# Designing a minibinder for a *Francisella* DNA glycosylase

The target, a putative 3-methyladenine DNA glycosylase from *Francisella tularensis* subsp. *tularensis*: MNNLEAILRLKTIDAAKKLLGHFLVSKYNNKILIGKIVETEAYLYNDPACHSYSNRTKRNSMMYAQAGTSYVYFTYGMHYCFNVVTADVGIGEAILIRALEPIAGIEQMQLNRSKTKLIDLCSGPAKLTQALNINLKDNGINLLDKDSSILLRYNNDLINEIDIVQTQRIGISKAKDMPYRFYIKDNIFVSKK

The starting binder, 65 residues long: MTKKEKKVVQNIGRNAYKSAYKEIEKRAEKEGLSEEKVDELKYELEKSAVKFFIKYGVSPLSSDD

Predicted complex (target, then binder):
């Protein structure tokens, strides 16, 4: 394990930036669904908006696992949120994947979403989990294992520094002013600019 | 199920979940439940809602999303 593991060993804020441009892969219905990560948010252990802020619970227990573990939860907004666990075991930090650019398996994403336009497939945290068929069954899996149903894949074509916008997070009630949302500048698949 | 029946089942599941979620918050504040207990109740509720949606093959997301 090399380039992706190295990214996830960074401090969570830096890992959230460095994940931009790499791939999230879902193996579903004997198809390979691929999206390029274009928008992320960081959640730190000392952050009131983070699920781990107060205490470890049964619900958030995967946040305390090793870096590269998935943390998936269902929200009041009637959708799943997909997170990549970071930091050392026991710390409780994660990166929320907020939007993807659809790359492969687009017809299956269109079926999963009942949408035809590319912009409607993965341009938000709810959209991307539905497009990739991510739900609670995908909580606590190793995203660095090539045999996993959901995994991260390094983008070997990403050879230049990308322009990143750093700004405030969306859809949180606490710590609204912390600039822990990151997205690829001028990318049309970002959920909100 | 037909497309129409799937939509009805989807709405049932969505409304039931939203109502139960609000009731948890209302009772938690009124009865002084710990944050840990509230989180546990919400987690059990979300697992039940997900089982419902999976069993009937319906998305929790509205088609308008």
């Amino acid at each position: 394990m090399n380039n992706l593991e190295a990214i996830l060993r960074l401090k969570t804020i830096d890992a959230a930036k460095k994940l931009l441009g790499h791939f999230l892969v879902s193996k579903y219905n004997n198809k390979i669904l691929i999206g390029k990560i274009v928008e992320t948010e960081a959640y730190l252990y000392n952050d009131p908006a983070c699920h781990s802020y107060s205490n470890r619970t049964k619900r958030n227990s995967m946040m305390y696992a090793q870096a590269g573990t998935s943390y998936v939860y269902f929200t009041y907004g009637m959708h799943y949120c997909f997170n990549v666990v970071t930091a050392d075991v026991g710390i409780g930090e994660a990166i929320l994947i907020r939007a993807l650019e659809p790359i492969a398996g687009i017809e299956q994403m269109q079926l999963n979403r009942s949408k035809t336009k590319l912009i409607d497939l993965c341009s938000g945290p709810a959209k991307l989990t539905q497009a990739l068929n991510i739900n609670l069954k995908d909580n606590g899996i190793n995203l660095l294992d090539k045999d996993s149903s959901i995994l991260l894949r390094y983008n070997n074509d990403l050879i230049n520094e990308i322009d990143i916008v750093q700004t405030q997070r969306i859809g949180i009630s606490k710590a609204k002013d912390m600039p822990y949302r990151f997205y690829i500048k001028d990318n049309i698949f970002v959920s909100k600019k | 199920m037909t497309k129409k029946e799937k939509k009805v089942v989807q709405n049932i599941g969505r409304n039931a979940y939203k109502s139960a979620y609000k009731e948890i918050e209302k009772r938690a504040e009124k009865e002084g439940l710990s944050e840990e207990k509230v989180d546990e109740l919400k987690y059990e509720l979300e697992k039940s809602a997900v089982k419902f949606f999976i069993k009937y093959g319906v998305s929790p997301l509205s088609s308008d999303d």

The target site combines aromatic and hydrophobic residues (Phe74, Tyr76, Met78, Tyr80, Leu136), polar ones (Gln130, Asn135) and positive charges, including Lys58, Arg59, Arg113 and Lys115. All structures and outcomes here are computed predictions, untested by experiment.

The binder has two helices and a trailing loop. Each design changes the best one so far, called the reference. The first reference is the starting binder, which cannot be placed confidently on the target.

## Tyr43Gln and Leu61Thr

What happens when Tyr43 in helix 2 and Leu61 in the loop, neither with assignable contacts, become glutamine and threonine?

Prediction: Computed binding is essentially unchanged. Placement stays uncertain, and neither change is kept.

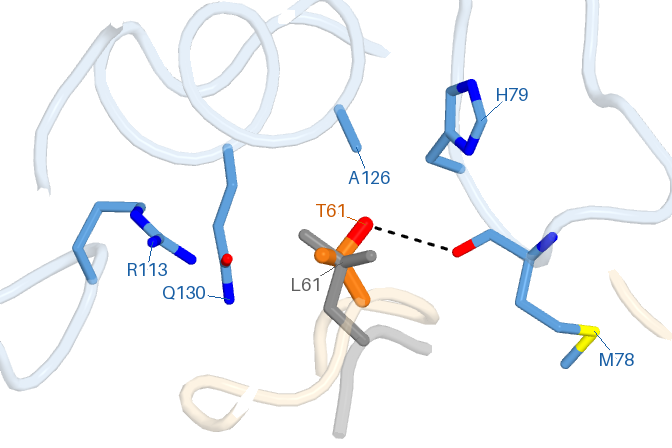
Leu61Thr near target Met78 and Gln130, with the old side chain gray, the new one orange and target residues blue. Only one of the repeated predictions is pictured each time, with dashes for its possible hydrogen bonds; the text counts only contacts that most of the models share.

## Val50Arg and Asp65Arg

How does the unplaced binder respond to arginines replacing Val50 in helix 2 and the terminal Asp65?

Prediction: The pair is computed to be unfavorable and is dropped. No reliable pose emerges, though added positive charge may suit this basic site poorly.

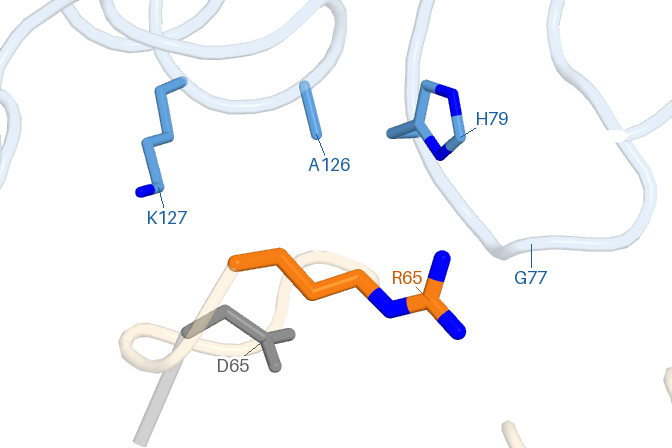
Asp65Arg near target His79 and Lys127.

## Glu36Asn and Glu46Ile

Suppose two helix 2 glutamates, their partners unknown, become asparagine and isoleucine. What follows?

Prediction: These changes are predicted to diminish binding, so the reference stands. Losing negative charge could matter, but there are no dependable contacts to check.

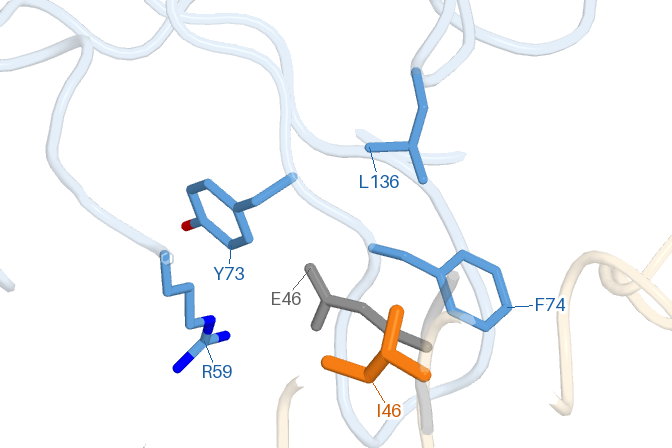
Glu46Ile near target Arg59 and Phe74.

## Glu35Trp and Pro60Trp

What about tryptophans at Glu35 in helix 2 and Pro60 in the loop, whose contacts are also undefined?

Prediction: The design is computed to be unfavorable and is set aside. Its uncertain placement offers no explanation.

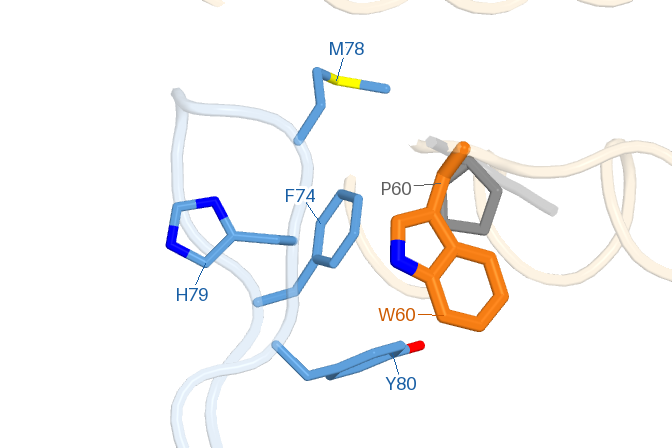
Pro60Trp near target Phe74, Met78 and Tyr80.

## Asp39Tyr and Phe53Val

Helix 2, still without known partners, gains a ring at position 39 and loses one at 53. What is the net effect?

Prediction: The exchange is predicted to diminish binding, for reasons the unresolved interface cannot show. It is discarded.

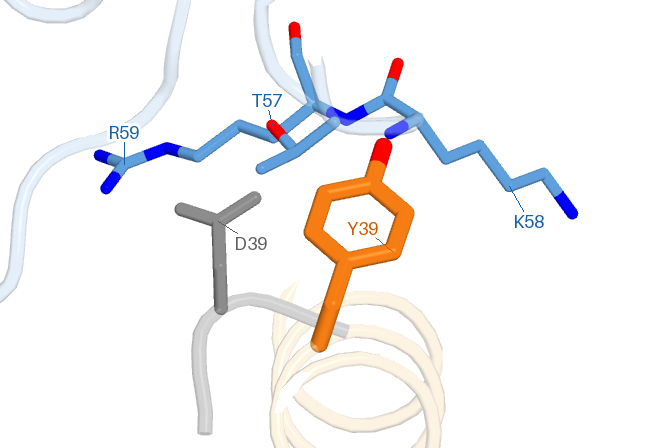
Asp39Tyr near target Thr57, Lys58 and Arg59.

## Tyr17Val and Ser63Thr

Neither Tyr17 in helix 1 nor Ser63 in the loop has established contacts. How do beta-branched replacements fare?

Prediction: The computed effect is about neutral. The pose remains unsettled, and the starting binder remains the reference.

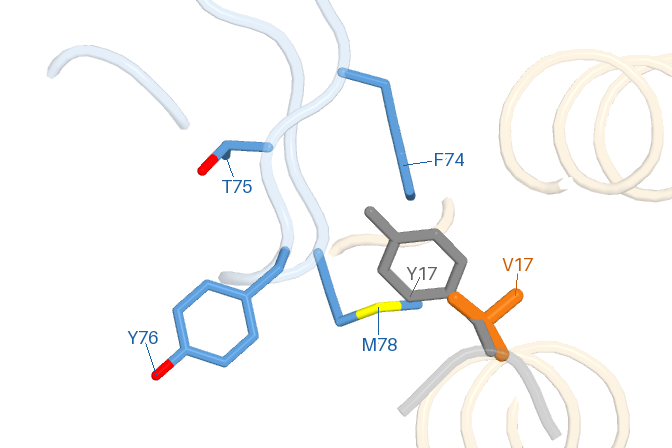
Tyr17Val near target Phe74, Tyr76 and Met78.

## Pro60Tyr and Asp65Gln

What if the unplaced loop trades proline for tyrosine and its last aspartate for glutamine?

Prediction: Predicted binding hardly moves, no clear interface forms, and neither change is retained.

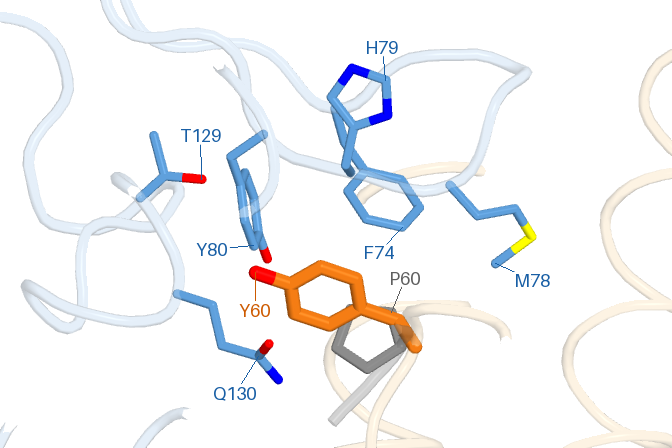
Pro60Tyr near target Phe74, Tyr80 and Gln130.

## Val50Ser and Ser63Asp

Val50 and Ser63 lack defined partners. What comes of a small hydroxyl side chain at the first and an acid at the second?

Prediction: The pair is predicted to boost binding and becomes the reference. The binder now docks confidently. Ser50 hydrogen-bonds to target Tyr80 and rests against target Tyr80 and Leu136, while Asp63 forms a backbone-mediated hydrogen bond with target Lys115. Serine may fit a tight spot and aspartate may complement the nearby positive charge, but their contributions cannot be separated.

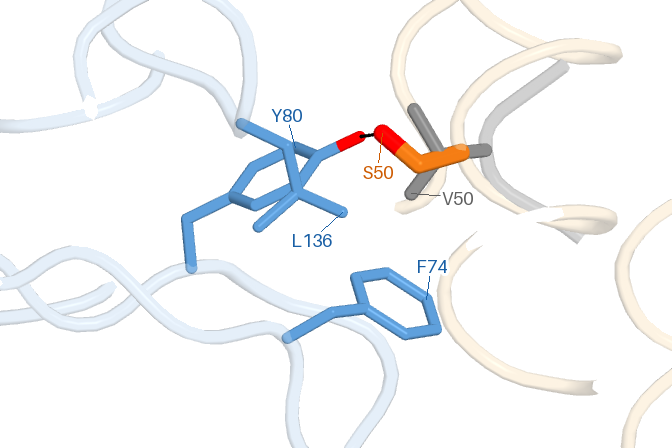
Val50Ser near target Phe74, Tyr80 and Leu136.

## Tyr21Ile and Glu46Lys

Tyr21 in helix 1 leans on target Tyr76. Glu46 forms a salt bridge with target Arg59 and touches target Phe74. What do isoleucine and lysine do here?

Prediction: They are computed to be strongly unfavorable and are rejected. Confident docking is lost, plausibly because lysine repels target Arg59 while an aromatic contact also disappears.

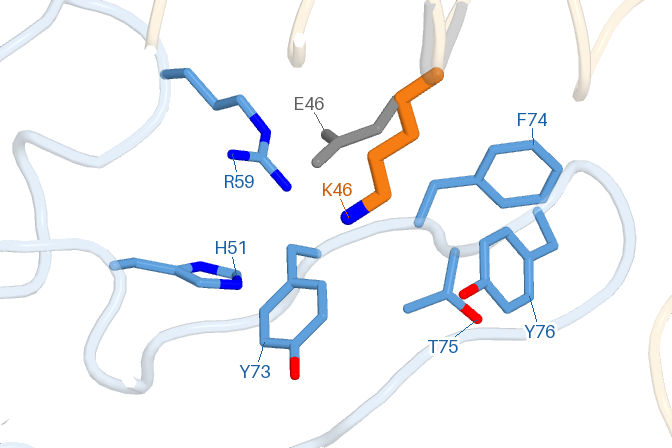
Glu46Lys near target Arg59 and Phe74, with the old binder superimposed on the new pose.

## Tyr17His and Lys42Trp

Tyr17 lies against target Phe74, Tyr76 and Met78, while Lys42 in helix 2 grazes target Arg59. How do histidine and tryptophan compare?

Prediction: Together they are predicted to diminish binding sharply, and the reference holds. Placement becomes unreliable; the smaller, more polar histidine may cover that hydrophobic patch poorly, or tryptophan may intrude.

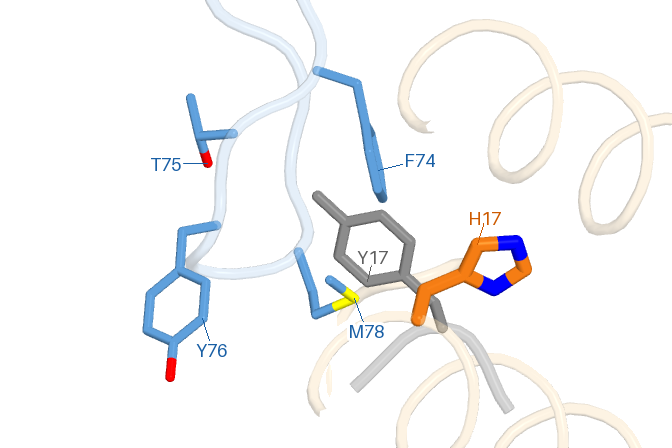
Tyr17His near target Phe74, Tyr76 and Met78.

## Tyr21His and Tyr43Glu

Tyr21 meets target Tyr76, and Tyr43 lies along target Lys58 and Arg59. What should we expect from histidine and glutamate?

Prediction: This design is computed to be highly unfavorable and is dropped. It has no trustworthy pose. Tyrosine packing may matter more here than an extra opposite charge.

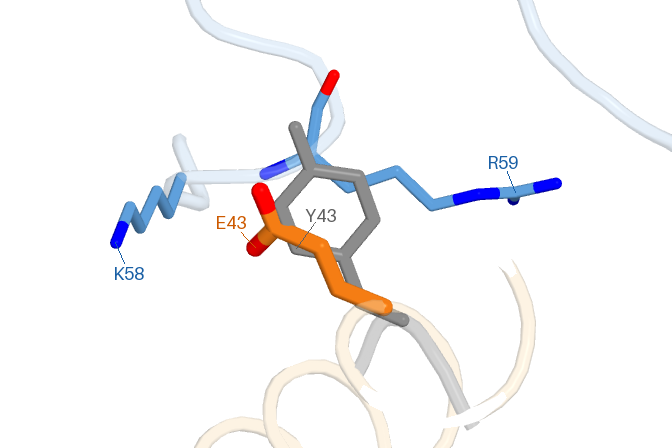
Tyr43Glu near target Lys58 and Arg59.

## Val8Ala and Lys51Asp

Val8 in helix 1 and Lys51 in helix 2 make no lasting target contact. What happens with alanine and aspartate?

Prediction: The changes are computed to be favorable, and both enter the reference. Neither new residue touches the target steadily, and two backbone-mediated hydrogen bonds vanish: binder Asp39 to target Arg59, and binder Leu61 to target Met78. Contacts do not explain the gain, although longer-range attraction to the basic site might.

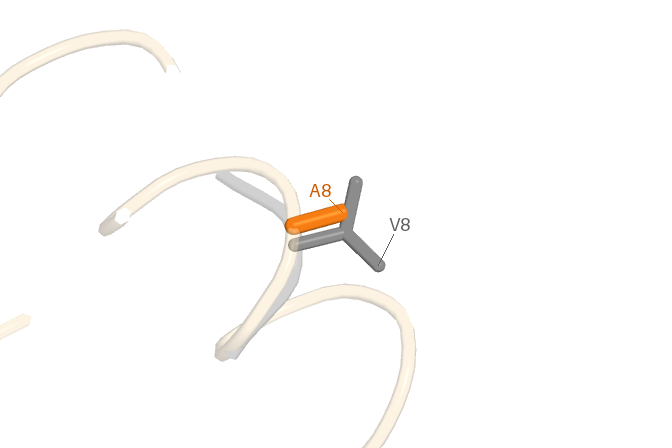
Val8Ala, with no target residue close enough to draw.

## Lys22Phe and Ser50Asp

Lys22 in helix 1 brushes target Tyr76. Ser50 hydrogen-bonds to target Tyr80 and contacts target Leu136. How do phenylalanine and aspartate fare?

Prediction: They are predicted to diminish binding and are not kept. Asp50 preserves serine's contacts, while Phe22 finds no steady partner. Binder Tyr17 leaves target Phe74 and Tyr76, and binder Ile54 leaves target Asn135. New contacts from binder Lys18, Glu35 and Asp39 apparently fail to compensate.

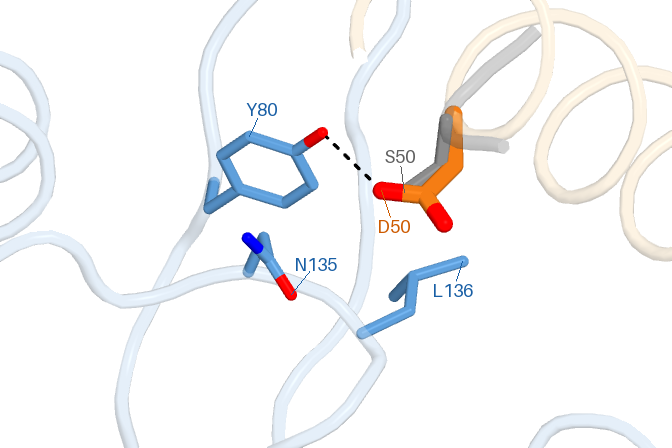
Ser50Asp near target Tyr80, Asn135 and Leu136.

## Tyr43Asp and Ser50Phe

What if aspartate replaces Tyr43 against target Lys58 and Arg59, and phenylalanine replaces Ser50 against target Tyr80 and Leu136?

Prediction: The combination is computed to be very unfavorable and is discarded. Docking turns uncertain. Phenylalanine cannot make serine's hydrogen bond and may be too large, while aspartate lacks tyrosine's broad face.

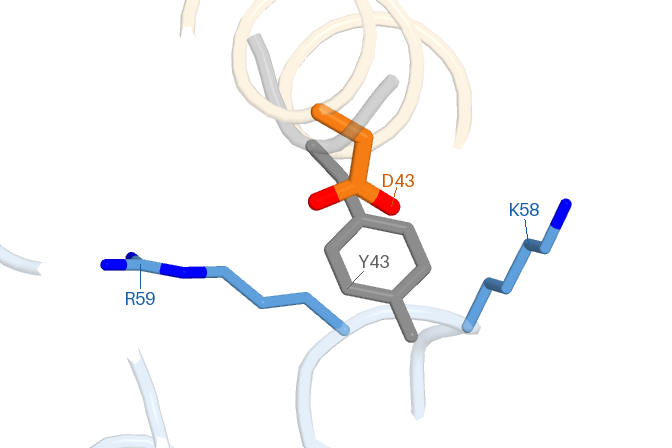
Tyr43Asp near target Lys58 and Arg59.

## Tyr43Asp and Ser50Arg

At the same two positions, what if aspartate is paired with arginine, a flexible hydrogen-bond donor?

Prediction: This too is predicted to diminish binding greatly, leaving no dependable pose, and the reference stays. Bulk at position 50 may hurt, but the shared Tyr43Asp could explain both results.

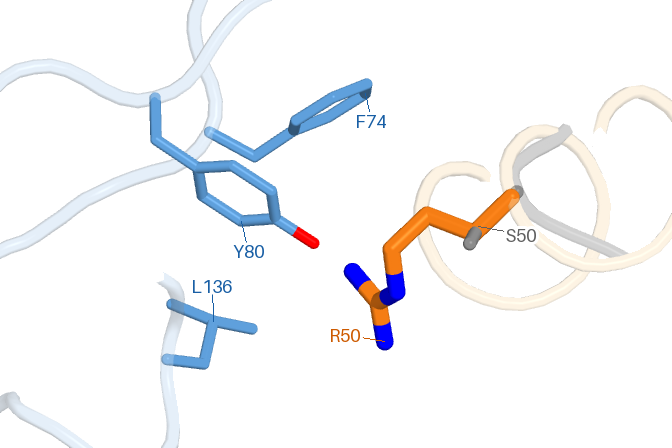
Ser50Arg near target Tyr80 and Leu136, with the old binder superimposed on the new pose.

## Ile54Thr and Pro60Val

Ile54 in helix 2 contacts target Asn135, and Pro60 nestles among target Phe74, Met78 and Tyr80. What do threonine and valine bring?

Prediction: The pair is computed to be unfavorable and is set aside. Val60 keeps proline's partners, but Thr54 only skims the target. Binder Tyr17 loses its packing as binder Lys18 settles against target Tyr76 and Met78, suggesting a shifted, poorer fit.

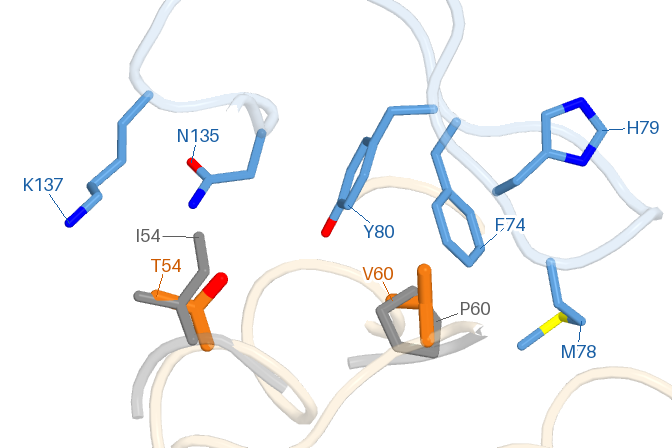
Pro60Val and Ile54Thr near target Phe74, Met78, Tyr80 and Asn135.

## Lys18Ile and Asp39Trp

Lys18 in helix 1 lightly touches target Tyr76 and Met78, and Asp39 forms a salt bridge with target Arg59. What if both become hydrophobic?

Prediction: The changes are predicted to diminish binding severely and are rejected. The pose is no longer reliable, perhaps because tryptophan, like the earlier tyrosine, offers target Arg59 no negative charge.

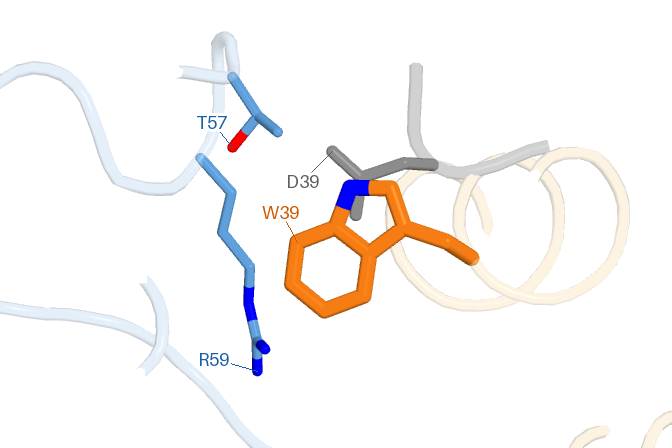
Asp39Trp near target Thr57 and Arg59.

## Arg14Phe and Ile54Glu

Arg14 in helix 1 rests on target Met78, and binder Ile54 on target Asn135. How do phenylalanine and glutamate compare?

Prediction: They are computed to be strongly unfavorable and are dropped. Placement becomes doubtful. Glutamate, like threonine, may replace isoleucine's nonpolar packing poorly, though Arg14Phe could equally be responsible.

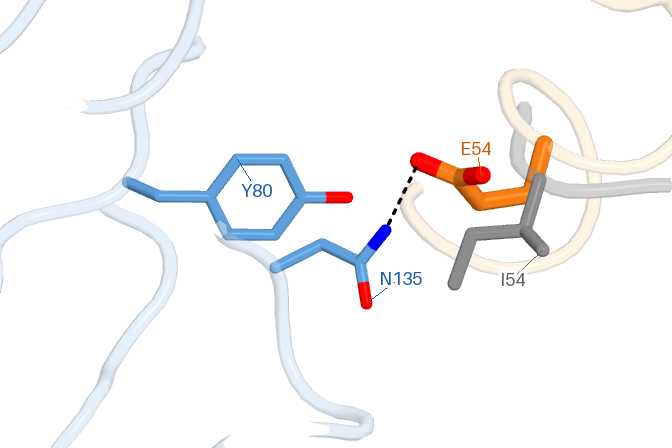
Ile54Glu near target Tyr80 and Asn135.

## Ala20Gly and Leu61Phe

Ala20 in helix 1 has no steady partner, while Leu61 touches target Ala126 and Gln130. What follows from glycine and phenylalanine?

Prediction: The pair is predicted to boost binding greatly and becomes the reference. Phe61 keeps leucine's partners, adds target His79 and Lys127, and restores the backbone hydrogen bond with target Met78. Binder Asp63 gains a salt bridge to target Arg113 and packing against target Lys115. The larger ring probably seats the loop better, although Gly20, still without steady contact, may contribute.

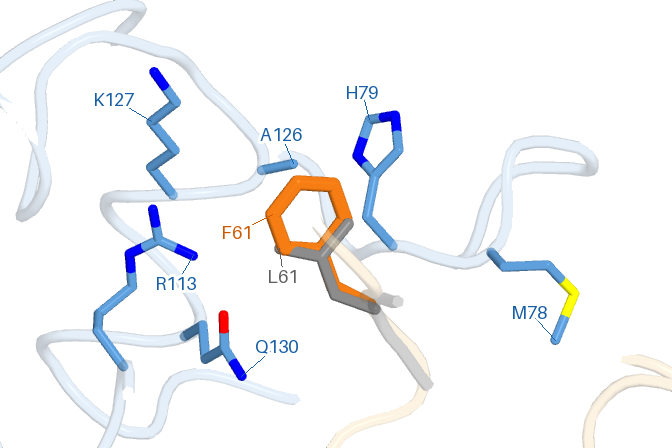
Leu61Phe near target Met78, His79, Ala126, Lys127 and Gln130.

## What this target wants from a binder

The best design carries Val8Ala, Ala20Gly, Val50Ser, Lys51Asp, Leu61Phe and Ser63Asp. It has a confident modelled interface and is predicted to bind far better than the start.

Its sequence: MTKKEKKAVQNIGRNAYKSGYKEIEKRAEKEGLSEEKVDELKYELEKSASDFFIKYGVSPFSDDD

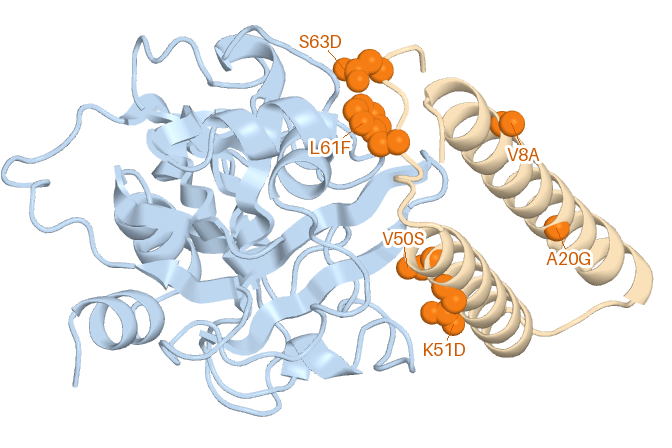
The final complex, with the target pale blue, the binder pale orange and side chains that differ from the start as orange spheres.

On helix 1, the predictions favor aromatic Tyr17 and Tyr21 and long-chain Arg14 and Lys18, which together cover target Phe74, Tyr76 and Met78. On helix 2, they favor acids at 39 and 46 for target Arg59, tyrosine at 43 alongside, a small hydroxyl side chain at 50 for target Tyr80, and nonpolar isoleucine at 54. In the loop, they favor proline at 60 on the hydrophobic patch, phenylalanine at 61 by target His79 and Lys127, and an acid at 63 for target Arg113, with binder Ser59 hydrogen-bonding to target Gln130.

Because changes come in pairs, each single-position preference is an inference. With that caution, the predictions argue against removing the acids that face target Arg59, replacing the interface tyrosines, putting bulk or charge at position 50, or making position 54 polar.